# Side-chain changes in a minibinder against a DUF2147 domain-containing protein

The target is a DUF2147 domain-containing protein: MNNRIWIQTVIGVMMCLGSIFTYADSIEGYWRSIDDRTGEQLTIIEIRKAPDNTYRGKIVYIYPNAQGVVVTHCVNCPPPYTGKPRLGLEVLTGLIEDPKKPDNFINGRIVESKTGKVYKGKARLTADGKRLHMRGYVGISALGRTVVWIRKDSANP

The starting minibinder is: MPVSEEEMLDIAAWLESLAEEAKERGIDPADLELEEIEDSAEDLREDVASPDFTEEVKAQLRALGRAFKARLAAQ

Backbone model:
Amino acid sequence: MNNRIWIQTVIGVMMCLGSIFTYADSIEGYWRSIDDRTGEQLTIIEIRKAPDNTYRGKIVYIYPNAQGVVVTHCVNCPPPYTGKPRLGLEVLTGLIEDPKKPDNFINGRIVESKTGKVYKGKARLTADGKRLHMRGYVGISALGRTVVWIRKDSANP
Amino acid sequence: MPVSEEEMLDIAAWLESLAEEAKERGIDPADLELEEIEDSAEDLREDVASPDFTEEVKAQLRALGRAFKARLAAQ
């Protein structure tokens, strides 16, 4: 009788510890951005949660284009991005978790790193945690454009 | 002039029906244009009462749906 109580206590603690290891509901990590028209790999973006509880994403790698050229600067971009390096550019800022919908994120600001154009942003993480649906819009989000970022294990191409 | 909520909900339902038709015809659920249609319909339903739904916005949503429908017909 006493041995069964002790054994049940140990098993219960181990089961609870095992259960606290959750799947990543977080969007933190590395993401490959893809050209939605051509399927070409564009950049790797690192998303981290800032101390103000917003998510920020910066370019940590730039893939070569179809001509094998790495476009390193936002040469033709409007201010404040004119001539800025694309590597390290914070293409995503201000994104927060949607309190009404799990795995959804709102209030974002997205910068298209090739043009410097700025969009309002929202995102949805798929249930497997491997795809991030990034939706950029100017006016209403129903007329927005969605691209998919693909999770990576590291900054390595 | 604001567009009626009923009319915007009808557009959302139409976009959803196009998405369902695409999946029935074997288009990959991860297809980017299909996901675009689904996202537009979801956002429309979430913001249906928005004063930003003008006649121009309605026309643009219908054009989005017509372009996708034309793609389906070309398959």

All structures here are computed, and every effect on binding is an estimate that has not been checked by experiment.

Trial 1. The change E35V, in the binder's second helix, is predicted to improve binding over the starting design. Glutamate and valine both rest against the target's H133, so the partner stays the same while the side chain becomes shorter and uncharged. A compact nonpolar group may simply suit the histidine ring better. This variant becomes the incumbent, the design on which the next change is made.

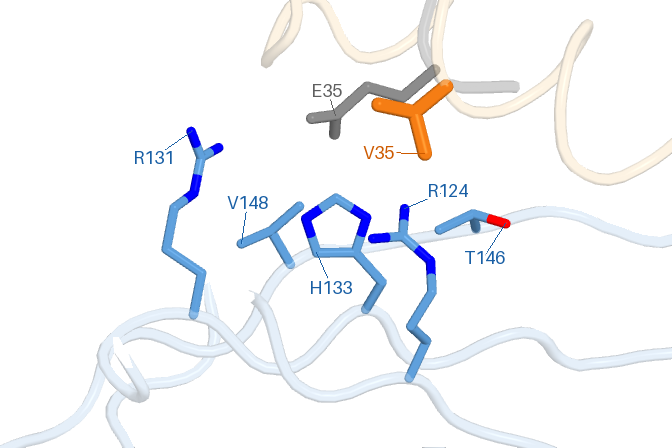
E35V is shown with the old side chain in gray, the new one in orange, and target residues including H133, T146 and V148 in blue. In every panel, a dashed line is a polar contact in that particular model; the discussion ignores those that don't recur across predictions.

Trial 2. With E36D, one position along the helix, the modelled interface deteriorates sharply. In the incumbent's model, binder E36 only grazes the target's R135, G144 and R145. Aspartate keeps the charge but is one carbon shorter, and the variant cannot be placed reliably on the target. Lost reach is a possible cause in this particular design, though there are no dependable new contacts to confirm it.

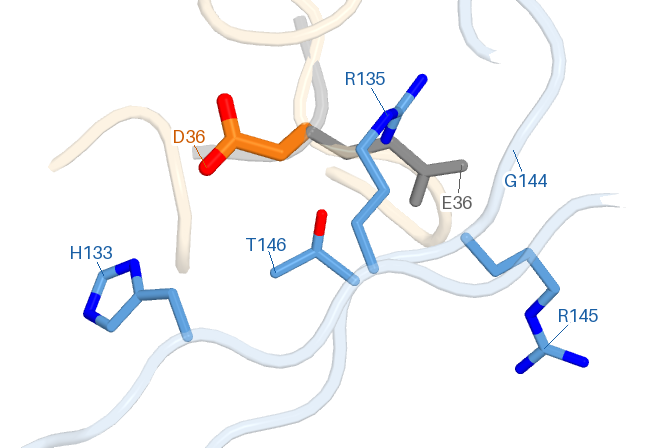
The E36D variant is laid onto the earlier design's pose, near target residues R135, G144, R145 and T146.

Trial 3. L44F, also in the second helix, comes out behind in the prediction. The leucine makes only glancing contact with the target's A142, and with phenylalanine the binder has no well-defined position. The larger, stiffer ring may be hard to accommodate, either against the target or within the binder itself.

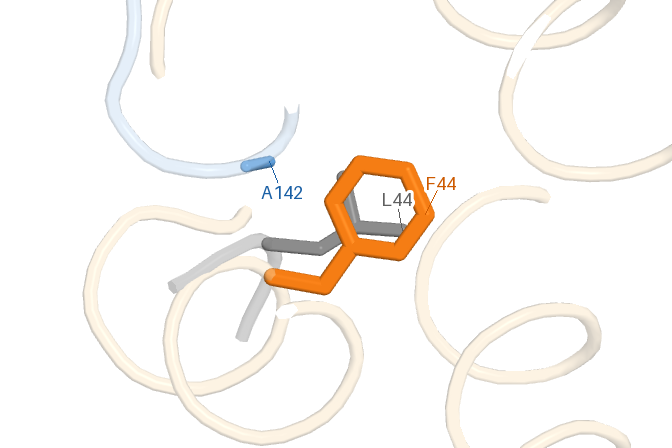
L44F is shown beside target residue A142.

Trial 4. A30Q, in the loop before the second helix, is paired with D39G within that helix, and predicted affinity is lower. A30 hardly reaches the target's R131, whereas D39 lies against target R135 and hydrogen-bonds to T146. The variant's placement is uncertain. Glycine removes the bonding side chain and tends to loosen helices, which makes it a plausible cause, but the two changes are not tested separately.

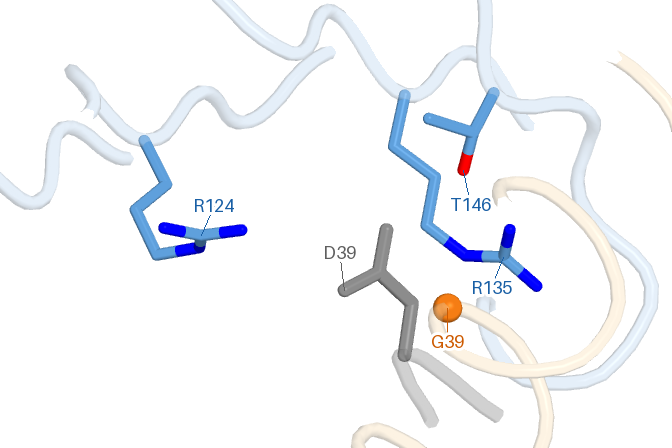
D39G is shown with target residues R124, R135 and T146.

Trial 5. V57L, in the third helix, is predicted to impair binding. The valine sits against the target's I140 and L143, both nonpolar loop residues. Leucine is also hydrophobic, yet it yields no trustworthy arrangement of the complex. Shape may matter here, since leucine is longer and branches farther from the backbone.

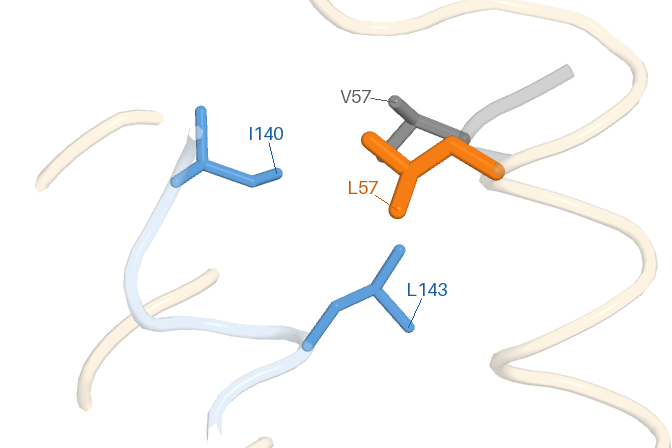
V57L is shown with target residues I140 and L143.

Trial 6. The modelled interface improves with L64K, farther along the third helix. Leucine has no consistent contact with the target, while lysine donates a hydrogen bond to the backbone of target A142. It also brings a positive charge near the target's R135, which would normally be unfavorable. The new polar contact may outweigh that repulsion, and K64 joins V35 in the incumbent.

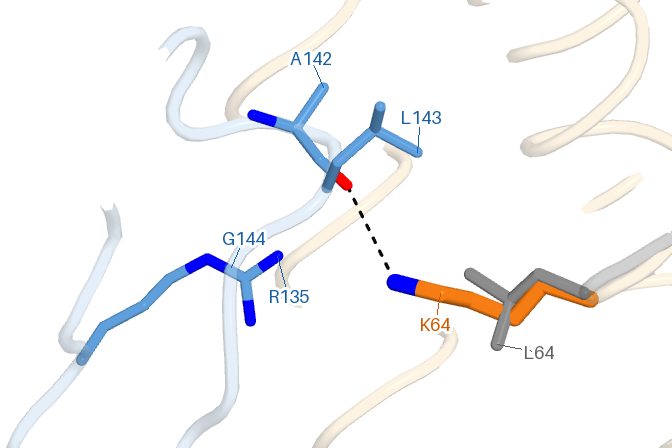
L64K is shown with target residues R135, A142, L143 and G144.

Trial 7. Made together, A30E and E36D come out ahead in the prediction. Where alanine only skims the target's R131, E30 extends along it and hydrogen-bonds to target H133. Binder D36 preserves what E36 does in the current incumbent: a salt bridge to target R135 and a hydrogen bond to the T146 backbone. Binder K64, meanwhile, loses its bond to target A142. The contrast with trial 2 suggests that aspartate's effect depends on its surroundings, which now include E30 and K64. Neither change can take sole credit, and both are carried forward.

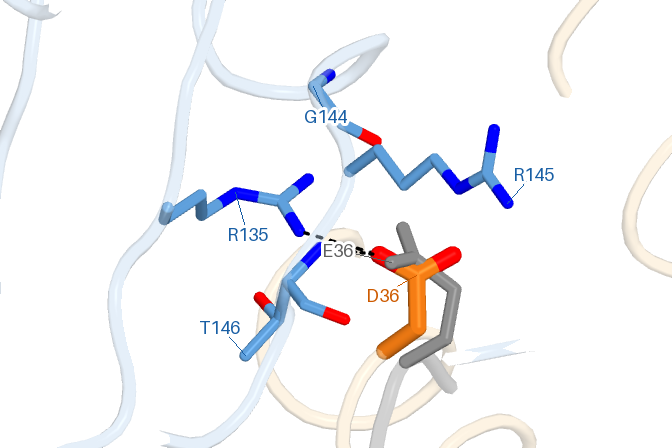
E36D is shown with target residues R135, G144, R145 and T146.

Trial 8. Combining D43H in the second helix with F53W in the following loop gives much lower predicted affinity. D43 forms salt bridges with the target's K122 and R135. Histidine still touches both and keeps the hydrogen bond to target S141, but the salt bridges disappear. Tryptophan meets target I140 and A142 just as phenylalanine does. Lost charge pairing is the more visible explanation, although the bulkier ring could contribute.

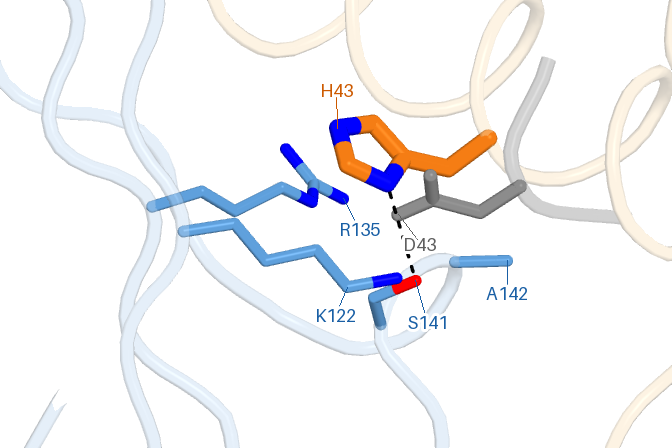
D43H is shown with target residues K122, R135, S141 and A142.

Trial 9. F53G alone is predicted to impair binding severely. The phenylalanine ring covers the target's I140 and A142, and glycine leaves no lasting contact in its place. Binder L44 settles against target A142, evidently without making up the difference. The likely cost is lost nonpolar contact, perhaps compounded by a floppier binder loop.

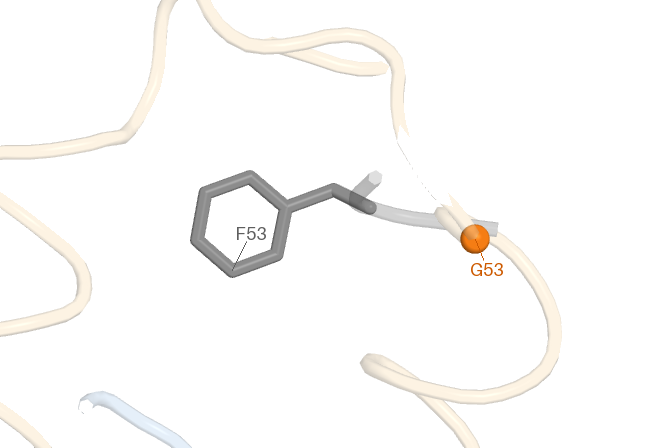
F53G is shown with the old binder laid onto the new pose and no target residue close enough to be drawn.

Trial 10. The pair E30D and V57A falls far behind in the prediction. D30 stays against the target's R131 and forms a salt bridge with it, but lacks glutamate's hydrogen bond to target H133. Alanine only brushes target I140 and L143, where valine makes fuller contact, while binder L44 again gains contact with target A142. Both changes shorten a side chain at the interface, and either could account for the decline.

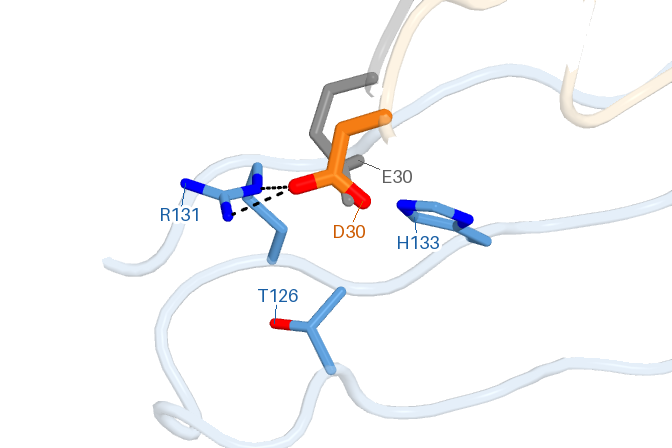
E30D is shown with target residues T126, R131 and H133.

Trial 11. Reversing a charge in the second helix with E42K leaves predicted affinity essentially unchanged. Glutamate's salt bridge to the target's K101 is lost, and the lysine lies near the positive target residue R124. Both effects look unfavorable, so the contacts do not explain the tie, although salt bridges open to water often contribute little. The incumbent keeps E42.

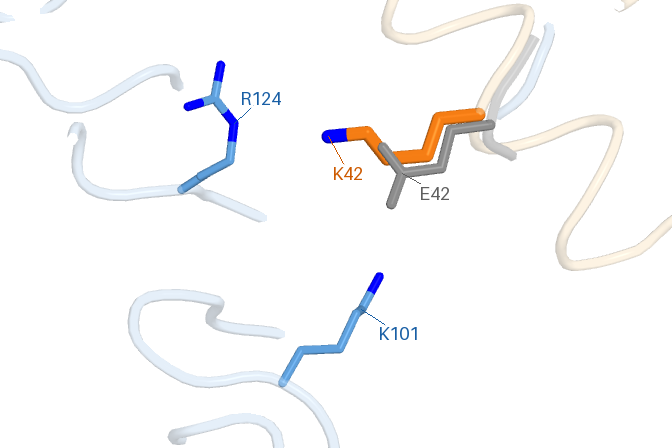
E42K is shown with target residues K101 and R124.

Trial 12. Predicted affinity is higher with the loop change F53Y. Tyrosine lies against the target's I140 and A142 as phenylalanine does, while binder V57 loses its contact with I140. The added hydroxyl makes no evident hydrogen bond to the target, so the source of the gain is unclear, though a small shift in how the ring sits is possible. Y53 enters the incumbent.

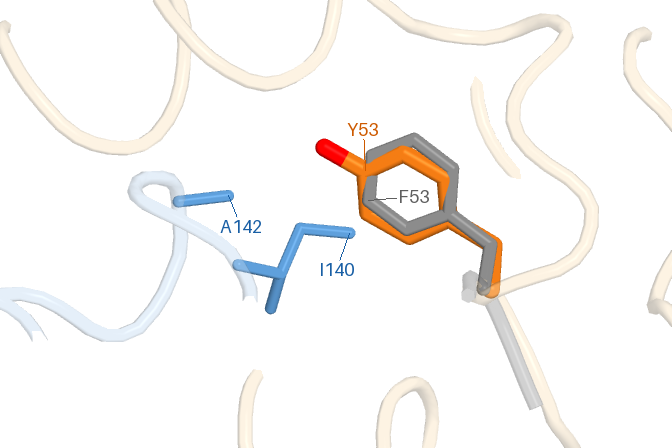
F53Y is shown with target residues I140 and A142.

Trial 13. With D47K in the second helix and L61F in the third, the modelled interface deteriorates greatly. Position 47 has only marginal target contact in either form, and F61 keeps leucine's partners, target A142 and L143. The larger differences lie elsewhere. Binder E30 loses a salt bridge it makes with target R131 in the incumbent, and binder S40 loses its hydrogen bond to the target's A142 backbone. Binder D43 trades its hydrogen bond to target S141 for one to Y137. The larger ring or the reversed charge may shift the binder's seating.

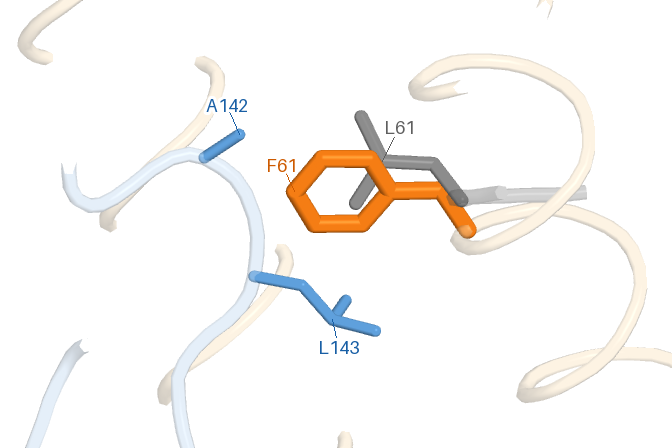
L61F is shown with target residues A142 and L143.

Trial 14. V57S comes out behind the incumbent in the prediction. Valine rests on the target's L143, whereas the small, polar serine scarcely reaches either L143 or I140. Binder Q60 also loses contact with L143, although binder D52 gains contact with I140. Together with the leucine result, this suggests that position 57 needs both nonpolar character and a particular size.

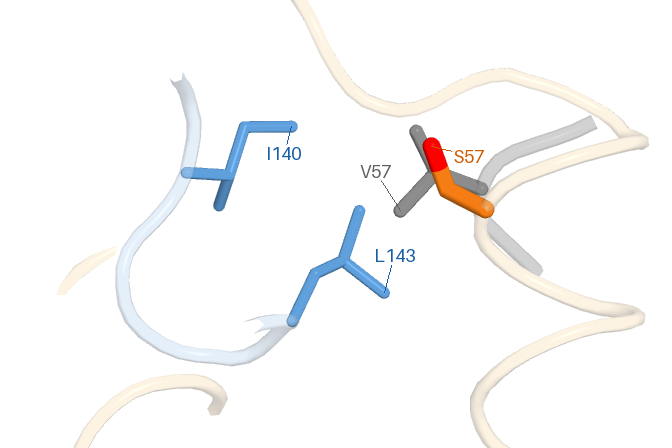
V57S is shown with target residues I140 and L143.

Trial 15. D52W, in the loop before the third helix, lowers predicted affinity. Aspartate is at the very edge of contact with the target's I140, and tryptophan lies firmly against it. That added contact does not account for the result. Aspartate may help the binder's loop hold its shape, or much of the large ring may remain exposed to water.

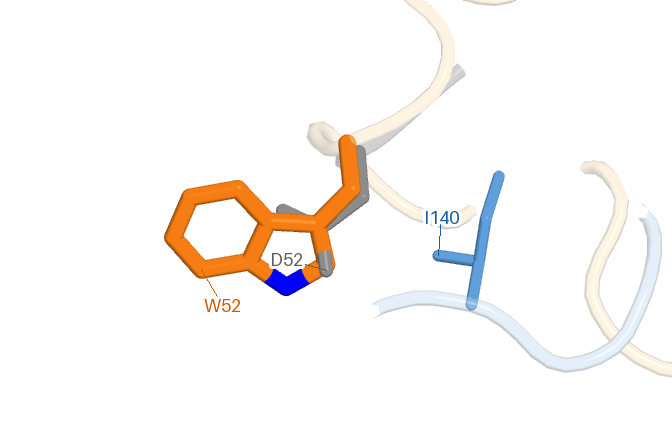
D52W is shown beside target residue I140.

Trial 16. V35I finishes about level with the incumbent in the prediction. Isoleucine retains valine's contact with the target's H133 and also reaches T146. The site appears to accept either branched nonpolar residue, with no clear return on the extra carbon, so V35 stays.

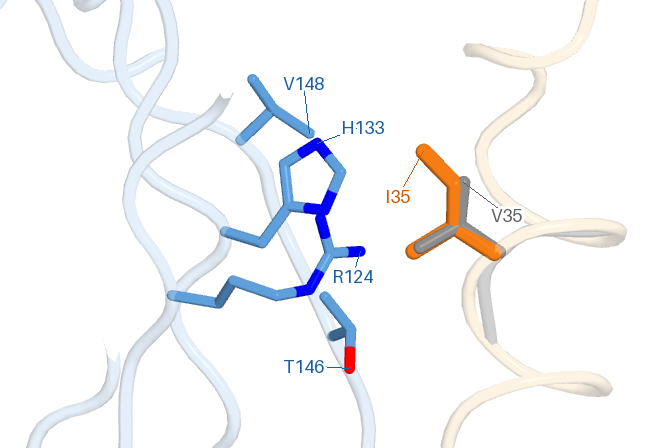
V35I is shown with target residues R124, H133, T146 and V148.

Trial 17. The second-helix changes L32K and D36T are together predicted to impair binding. L32 touches the target's own D36 and V148, while lysine adds a hydrogen bond to that aspartate's backbone but gives up V148. At binder position 36, threonine keeps the bond to the target's T146 backbone and loses the salt bridge to R135. Elsewhere, binder V35 gains contact with target T146, and binder K64 bonds to the backbone of target L143. The lost salt bridge, the lost nonpolar contact or both may outweigh these additions.

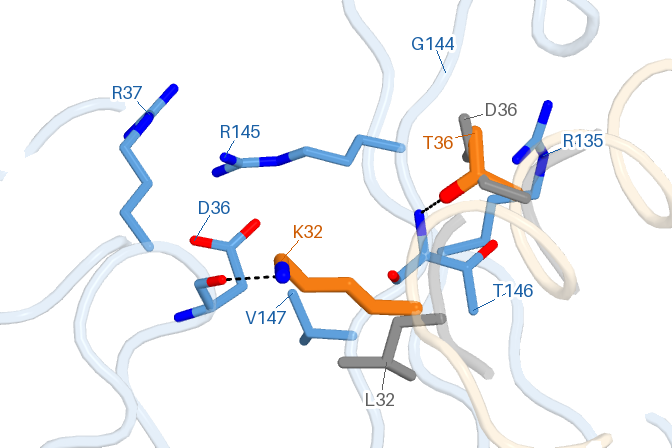
The binder changes D36T and L32K are shown with target residues including D36, R37, R135 and T146.

Trial 18. Predicted affinity is far lower when E46Y in the second helix accompanies L61M in the third. E46 forms a salt bridge with the target's K101, which tyrosine replaces with a faint touch on target K100. Methionine keeps leucine's contacts with target A142 and L143. Binder L44 gains contact with A142, and binder D52 and V57 with target I140. Losing the charge pair may be costly, as may swapping leucine for a more flexible chain, but this trial cannot separate them.

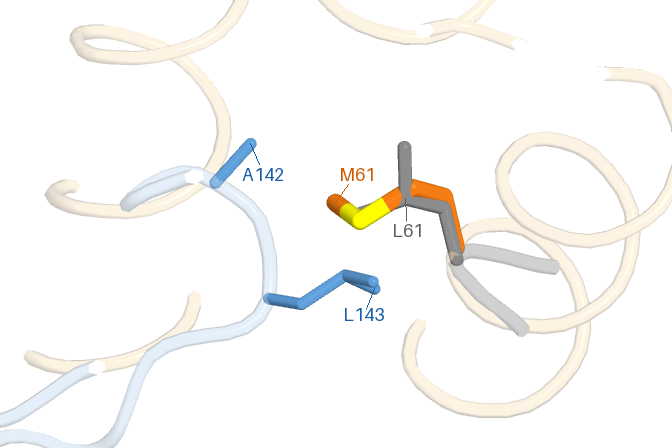
L61M is shown with target residues A142 and L143.

The best design overall is the incumbent from trial 12, which carries A30E, E35V, E36D, F53Y and L64K. It comes out far ahead of the start in the prediction, and its interface is modelled with confidence.

Its sequence is: MPVSEEEMLDIAAWLESLAEEAKERGIDPEDLELVDIEDSAEDLREDVASPDYTEEVKAQLRAKGRAFKARLAAQ

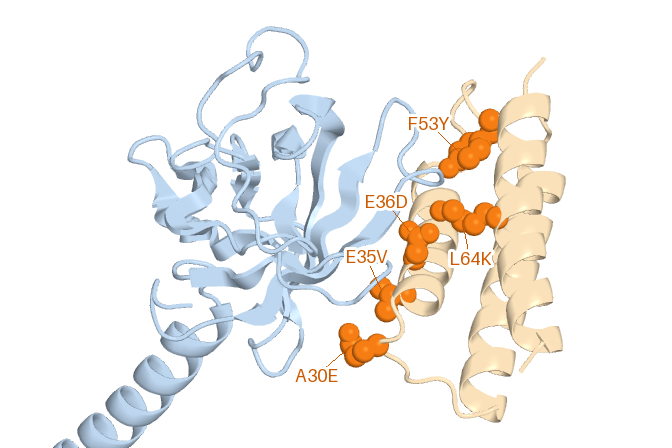
The whole final complex is shown with the target in pale blue, the binder in pale orange, and the side chains that differ from the start as orange spheres.

Against this target, the predictions favor a binder that presents acidic side chains to the positively charged strands. Binder D36 and D43 pair with target R135, and D43 also pairs with K122. Binder D39 and S40 add hydrogen bonds, the first to target T146 and the second to R135 and the A142 backbone. From the nearby loop, binder E30 reaches target R131 and H133. Variants that remove the acid at binder position 36, 39, 43 or 46 all fall behind, though each carries a second change. Binder E42 and E46 both pair with target K101, yet position 42 tolerates a charge reversal, so a modelled salt bridge is not always needed.

The predictions also favor closely fitted nonpolar contacts around the target's I140, A142 and L143. On the binder, that means an aromatic ring at 53, with tyrosine the best of those tried, valine at 57, and leucine at 61, whose replacements are tested only in pairs. Along the strands, valine or isoleucine at binder position 35 suits target H133, and binder L32 covers target V148. Lysine is preferred to leucine at binder position 64, where it can reach the target's loop backbone, at G144 in the final model.

The changes to avoid, on these predictions, are stripping the ring from binder position 53, making 57 longer or small and polar, and adding aromatic bulk at 44 or 52. An additional contact does not reliably raise predicted affinity, and even a conservative swap such as E36D needs to be judged alongside the rest of the sequence.